Client: My target is a DUF3006 domain-containing protein from Tissierellia, possibly just one domain of it. How does my starting nanobody sit on it?

Target sequence: MRGIIDRFEGNKVLLEVGKEGILIFDKELFPKNVKEGDVVEYIDGSFVVDEKETKERNQYINNLFKSLIDKEK

Starting nanobody: QVQLQESGGGLVQAGGSLRLSCAASGRTSGIVGMGWFRQAPGKEREFVAAVNWIDGITYYADSVKGRFTISRDNAKNTVFLQMNSLKPEDTAVYYCAGLVLLSRLDPRRYRLYWGKGTQVTVSS

A model of the two together, with the target as the first chain:
Amino acid sequence: MRGIIDRFEGNKVLLEVGKEGILIFDKELFPKNVKEGDVVEYIDGSFVVDEKETKERNQYINNLFKSLIDKEK
Amino acid sequence: QVQLQESGGGLVQAGGSLRLSCAASGRTSGIVGMGWFRQAPGKEREFVAAVNWIDGITYYADSVKGRFTISRDNAKNTVFLQMNSLKPEDTAVYYCAGLVLLSRLDPRRYRLYWGKGTQVTVSS
């Protein structure tokens, strides 16, 4: 199972997962210091961060942010 | 839906200071950046300042660098614009803008939301 962290509500992580939409998991199933936008995969009983895909997606969003600043002047 | 509400505008003497606030409400979890634009009468809207919520990097128009500071609160739903050393040229309606992803799975699906604006008037 792969998804992207959408938000946190108390001790819960809300994970955006393809066609299933938002799924809810206990925060203790995740590494410490996970953030909104982190790409995670369920492996061997817990979630791990896909650092490569997380970095690639964040770079894309950063470039979008910069392009919209330039476009809106 | 995201709603943006500005506050803190008003009338101030040249050289004075104002602090603008923008509070986001609604589906705020998709916000990846917020910022400020301004529009003076008879001019095009122009960029003022923005903060990227992913890396925390701030951006400023050259005309305001060193005088204005953008920041956000710890709850990530409010941004502030501290405006110091105000000049008559800073007179404008100031608009808050928020960049919102409609889906984290596909960041090409985004929307830019705008507040209604708050008037800042700097008298000489």

Consultant: All structures and binding effects here are computed predictions, not experimental measurements. Numbering is sequential along each chain. The nanobody's CDR2, CDR3 and framework cover a helical target surface that includes Ile61, Phe65, Leu68 and Ile69. CDR3 also reaches the target's strands around Asp6 and Glu16, while CDR1 touches target Arg7.

Client: With that as the parent sequence, what does editing Ile54 to Leu in CDR2 do?

Consultant: The modelled interaction stays about the same. Both isomers rest against target Asn58 and Ile61, so the branching pattern seems unimportant.

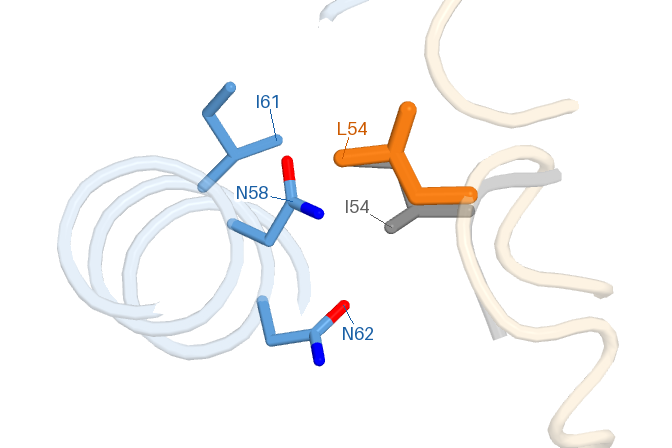
Ile54 to Leu near target Asn58, Ile61 and Asn62, with the old side chain gray, the new one orange and target residues blue. Dashes in these pictures mark polar contacts in a single prediction; only those that persist from model to model count as bonds in the text.

Client: And Tyr110 to Phe in CDR3?

Consultant: There is little predicted change. Either ring lies against target Leu64 and Leu68, suggesting this greasy patch has no need of the hydroxyl.

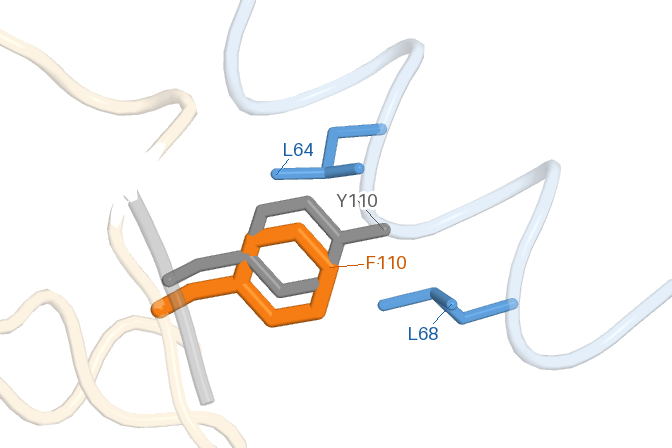
Tyr110 to Phe beside target Leu64 and Leu68.

Client: What about Ile54 to Thr?

Consultant: This mutant is modelled as level with the parent sequence. The smaller threonine keeps target Ile61 but leaves Asn58. Binder Arg104 also loses its salt bridge to target Glu36 and its hydrogen bond to the Ile5 backbone, at no evident cost.

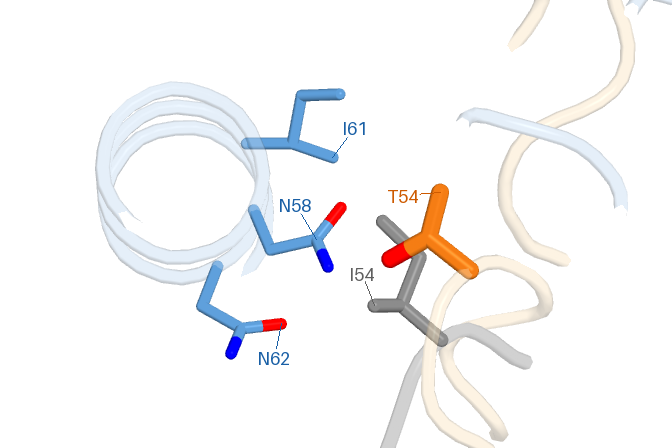
Ile54 to Thr near target Asn58, Ile61 and Asn62.

Client: Arg111 to Asp reverses a charge in CDR3. What happens?

Consultant: The modelled interaction hardly shifts, probably because neither side chain makes lasting contact with the target.

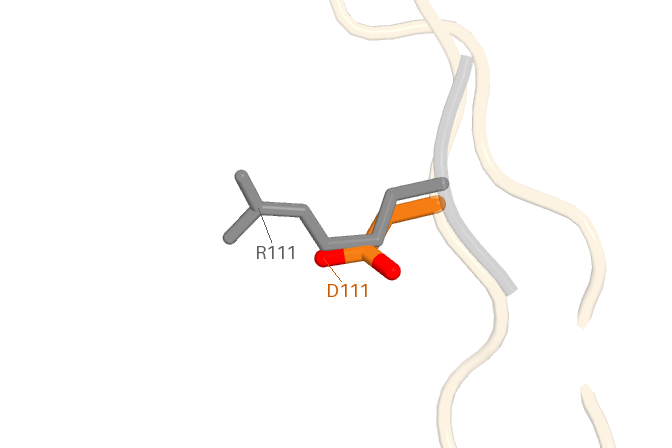
Arg111 to Asp, with no target residue close enough to draw.

Client: How does Tyr59 to Phe in CDR2 fare?

Consultant: About the same in the model. Tyrosine lies across target Phe65, Lys66 and Ile69, and phenylalanine keeps the latter two. None of these edits is carried forward.

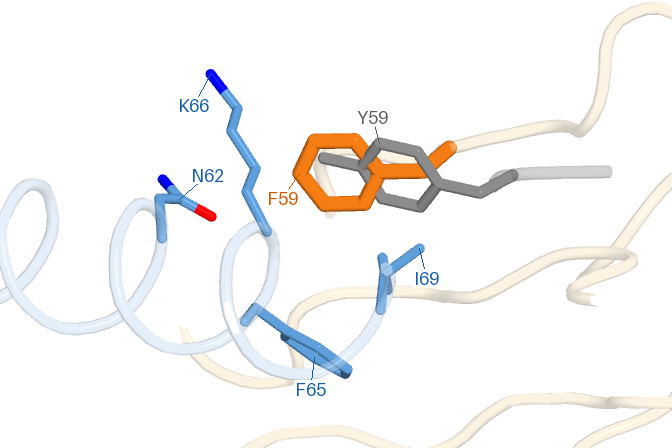
Tyr59 to Phe with target Asn62, Phe65, Lys66 and Ile69.

Client: And Leu99 to Tyr in CDR3?

Consultant: The modelled interaction gets much stronger, and this mutant becomes the parent sequence. Leucine touches target Phe65 and Leu68, while tyrosine extends to Ile69 too. The broad ring plausibly covers this hydrophobic helix face more fully.

Other contacts shift as well. Binder Phe47 gains target Glu72 and binder Ile54 gains Asn62, while binder Ala50 loses Phe65 and binder Tyr110 loses Leu64. Binder Arg27 comes close to the similarly charged target Arg7.

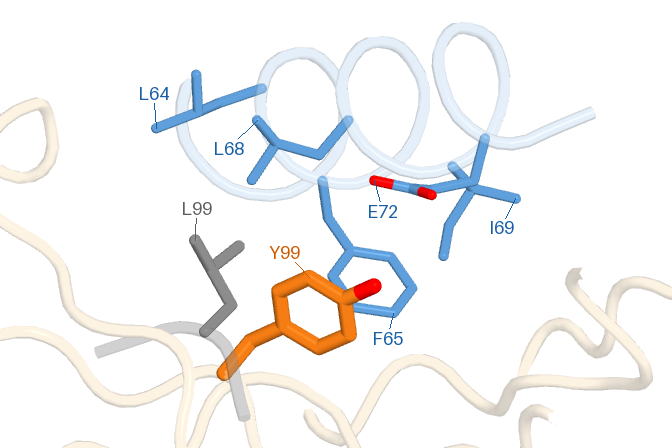
Leu99 to Tyr among target Leu64, Phe65, Leu68, Ile69 and Glu72.

Client: With Tyr99 in place, what does Arg27 to Ile in CDR1 do?

Consultant: It leaves the modelled interaction essentially unchanged. Isoleucine removes the positive charge near target Arg7 and makes no persistent contact, while binder Arg45 gains a salt bridge to target Glu72. Any repulsion from Arg7 appears to cost little.

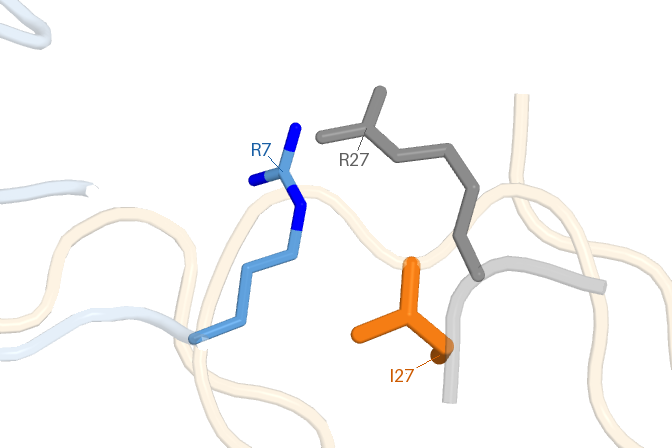
Arg27 to Ile near target Arg7.

Client: And Ser29 to Val, in the same loop?

Consultant: That makes the modelled interaction much weaker. Both residues touch target Arg7, and binder Phe47 loses target Glu72. A branched, nonpolar group may suit this charged corner poorly, but the contacts don't explain so large a drop.

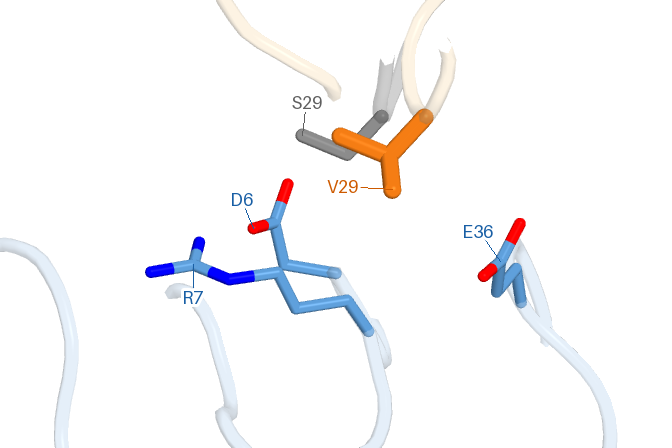
Ser29 to Val near target Asp6, Arg7 and Glu36.

Client: What about Arg108 to Tyr in CDR3?

Consultant: The modelled interaction gets weaker. Arginine only grazes target Tyr60 and Leu64, whereas tyrosine presses against both and hydrogen-bonds to Tyr60. The contacts leave the loss unexplained, a reminder that adding them guarantees nothing.

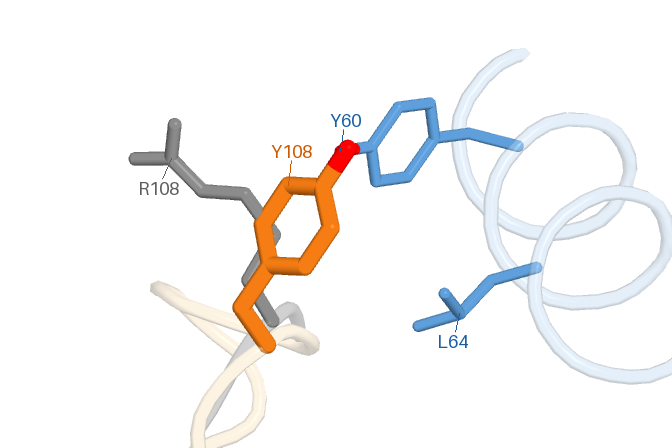
Arg108 to Tyr beside target Tyr60 and Leu64.

Client: How does Tyr59 to Phe behave alongside Tyr99?

Consultant: Again the prediction barely moves. This time phenylalanine keeps target Phe65, Lys66 and Ile69, so the hydroxyl looks dispensable in both settings.

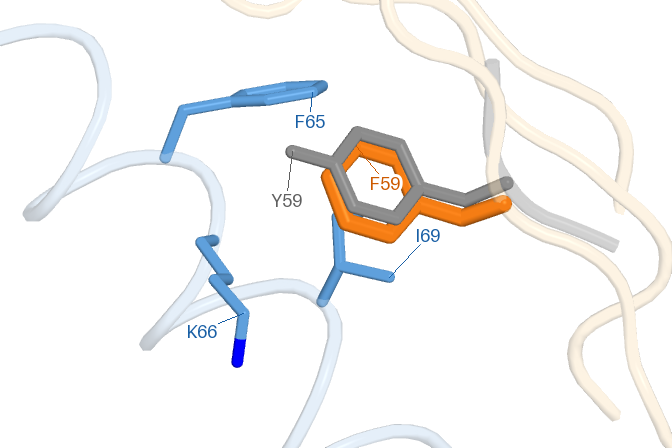
Tyr59 to Phe against target Phe65, Lys66 and Ile69.

Client: What happens with Arg104 to Lys in CDR3?

Consultant: The modelled interaction weakens. Arginine forms salt bridges with target Asp6 and Glu36 and hydrogen-bonds to the backbone of Ile5 and Asp6. Lysine keeps the Asp6 links but loses the other two, probably because one amino group cannot span as many partners as arginine's guanidinium. Binder Leu105 also loses its backbone hydrogen bond to target Arg57, although binder Ser29 gains a hydrogen bond to Asp6.

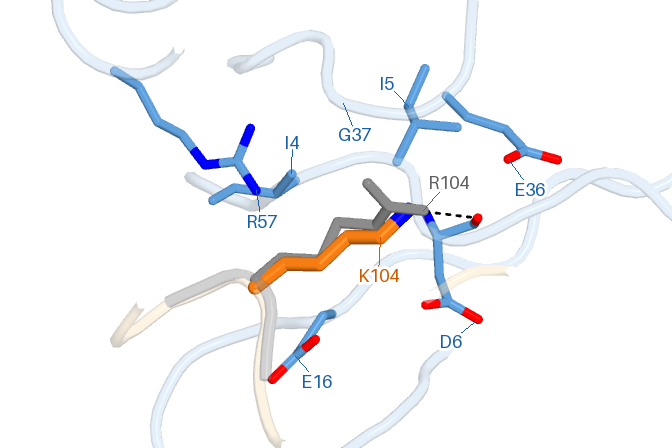
Arg104 to Lys among target Ile4, Ile5, Asp6, Glu16, Glu36, Gly37 and Arg57.

Client: And Val32 to Lys in CDR1?

Consultant: This mutant's modelled interaction is far weaker. Both side chains meet target Ile61. Binder Leu101 gains contact there too, while binder Tyr59 loses target Lys66. A likely cause is placing a long, charged side chain against a hydrophobic one.

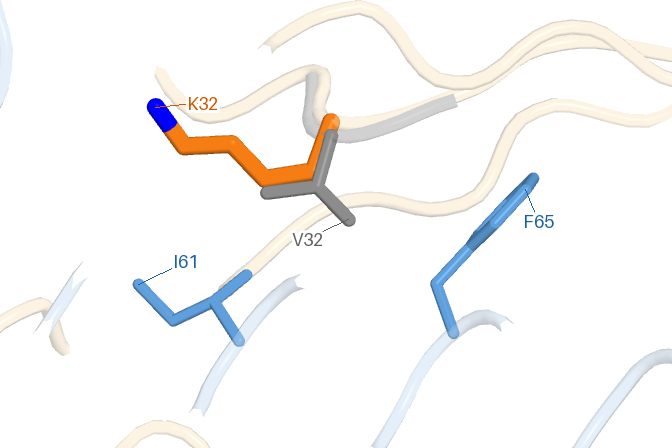
Val32 to Lys near target Ile61 and Phe65.

Client: What does Arg104 to Val do?

Consultant: It gives a weaker modelled interaction. Valine touches target Ile4 and Glu16 but cannot make arginine's salt bridges or side-chain hydrogen bonds. Its backbone bond to target Arg57 survives, while the one to Glu16 goes, as does binder Leu105's to Arg57.

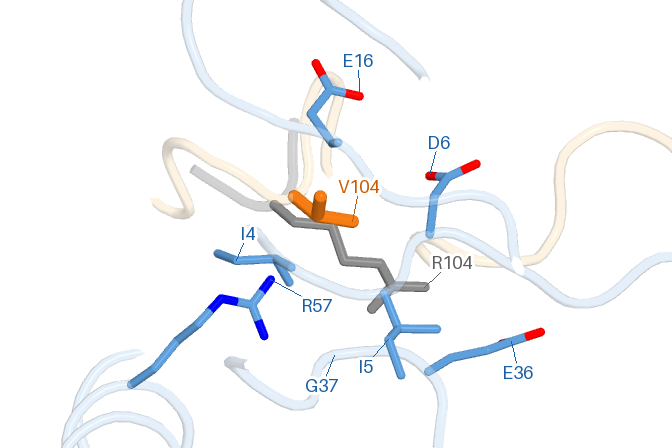
Arg104 to Val among target Ile4, Ile5, Asp6, Glu16, Glu36, Gly37 and Arg57.

Client: How about Arg27 to Asn?

Consultant: No real difference is predicted. Neutral asparagine just brushes target Arg7. Since isoleucine is tolerated too, this position seems to contribute little.

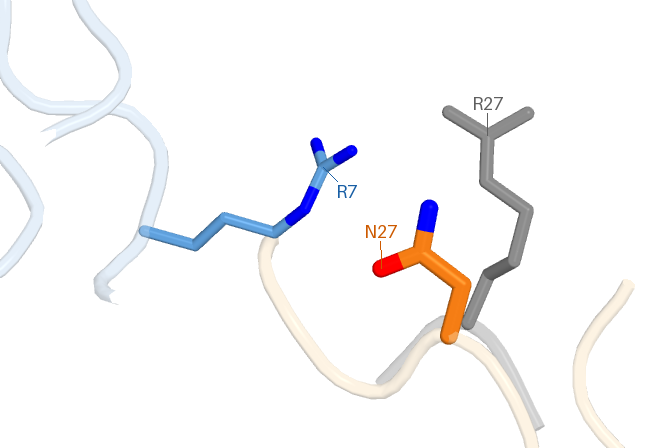
Arg27 to Asn near target Arg7.

Client: And Arg104 to Phe?

Consultant: Here the modelled interaction gets weaker. The ring lies against target Ile4, Asp6 and Gly37, the backbone bonds to Glu16 and Arg57 hold, and binder Ser29 gains contacts with target Asp6 and Glu36. Both salt bridges disappear, however.

Neither bulk nor lysine's charge replaces arginine, which suggests its whole polar network matters. The Glu36 and Ile5 links may not be the full explanation, since the Thr54 mutant loses them without penalty.

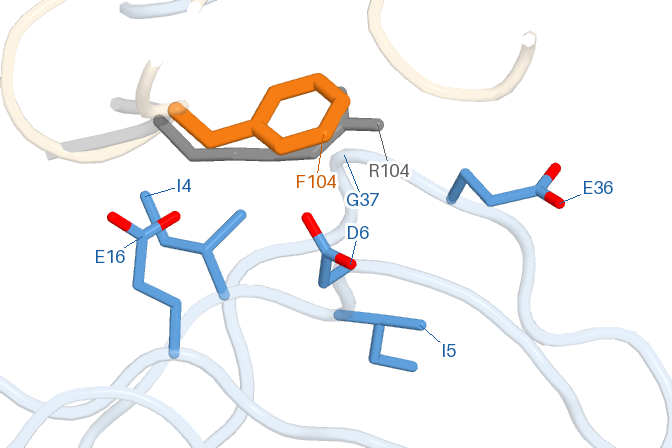
Arg104 to Phe among target Ile4, Ile5, Asp6, Glu16, Glu36 and Gly37.

Client: What comes of Ile54 to Ala?

Consultant: The modelled interaction gets stronger, so this mutant, with Tyr99 and Ala54, becomes the parent sequence. Isoleucine contacts target Asn58, Ile61 and Asn62, while alanine only skims Asn62, and binder Asp55 loses its hydrogen bond to that residue.

Lost contacts don't account for a gain. Perhaps a very small side chain lets CDR2 settle more comfortably. Leucine and threonine make no difference, though those mutants lack Tyr99.

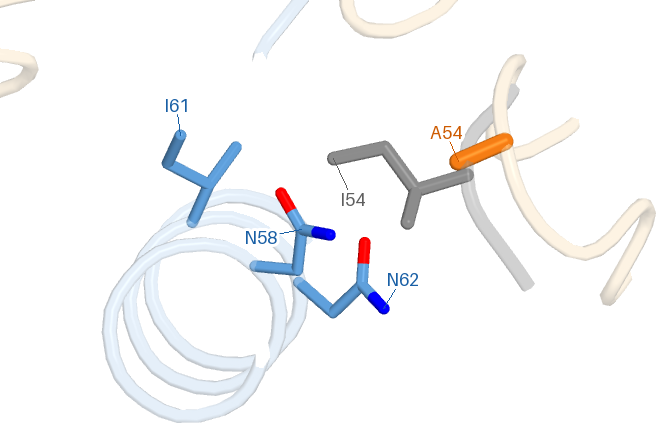
Ile54 to Ala near target Asn58, Ile61 and Asn62.

Client: On that parent sequence, what about Ser103 to Asn in CDR3?

Consultant: The result is a weaker modelled interaction. Serine hydrogen-bonds to target Glu16, which asparagine scarcely touches. Binder Leu105 also loses its backbone bond to target Arg57, though binder Val32 gains Phe65. The short hydroxyl probably fits a geometry that the longer amide cannot.

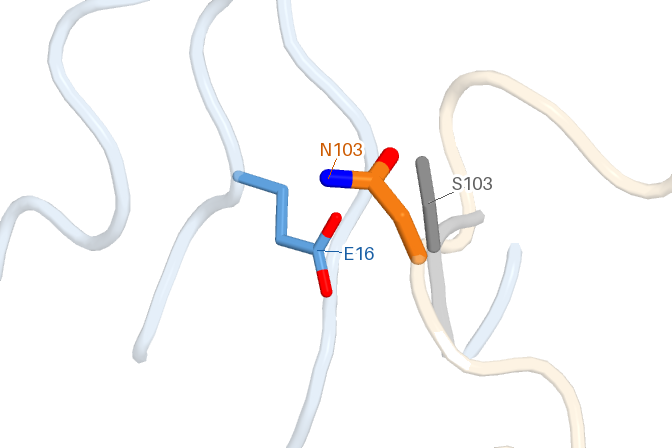
Ser103 to Asn beside target Glu16.

Client: And Tyr59 to Ser?

Consultant: The modelled interaction becomes much weaker. Serine gives up target Phe65 and Lys66 and barely reaches Ile69. Binder Asp55 regains its bond to target Asn62 and binder Ile57 meets Lys66, without making up the loss. As phenylalanine is tolerated, the ring is probably what counts.

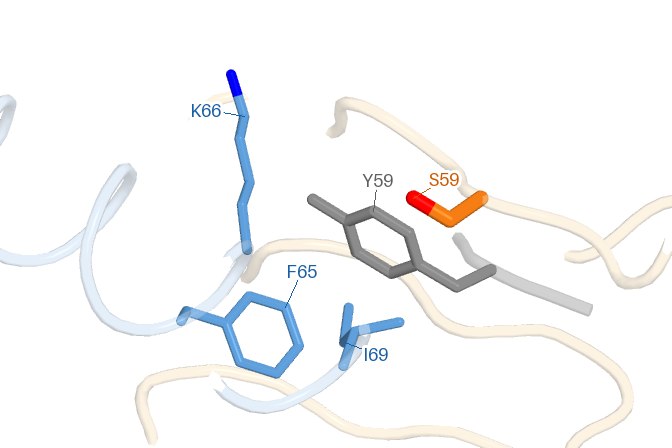
Tyr59 to Ser near target Phe65, Lys66 and Ile69.

Client: Which design comes out best overall?

Consultant: The one carrying Leu99 to Tyr and Ile54 to Ala. Its modelled interaction is much stronger than the starting design's, though confidence in the predicted interface is only moderate.

Final nanobody: QVQLQESGGGLVQAGGSLRLSCAASGRTSGIVGMGWFRQAPGKEREFVAAVNWADGITYYADSVKGRFTISRDNAKNTVFLQMNSLKPEDTAVYYCAGYVLLSRLDPRRYRLYWGKGTQVTVSS

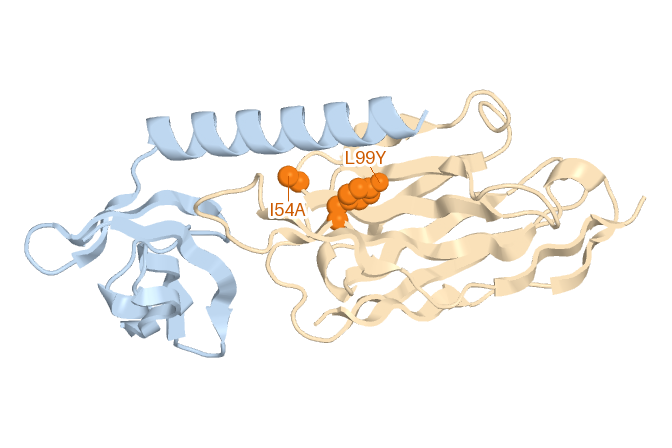
The final complex, with the target pale blue, the binder pale orange and side chains that differ from the start as orange spheres.

Client: So what does this target want from a binder?

Consultant: The predictions favor aromatic cover over the helix face at target Phe65 and Ile69, supplied by binder Tyr99 and a ring at position 59. On the strands they favor precise polar partners: binder Arg104 for target Asp6 and its surroundings, and binder Ser103 for target Glu16. They also prefer a small alanine at binder position 54, compact nonpolar Val32 against target Ile61, and serine at 29.

Binder positions 27 and 111 tolerate the edits tried, and 110 accepts either aromatic ring. The predictions argue against replacing Arg104, lengthening Ser103, removing the ring at 59, or placing lysine at 32, valine at 29 or tyrosine at 108.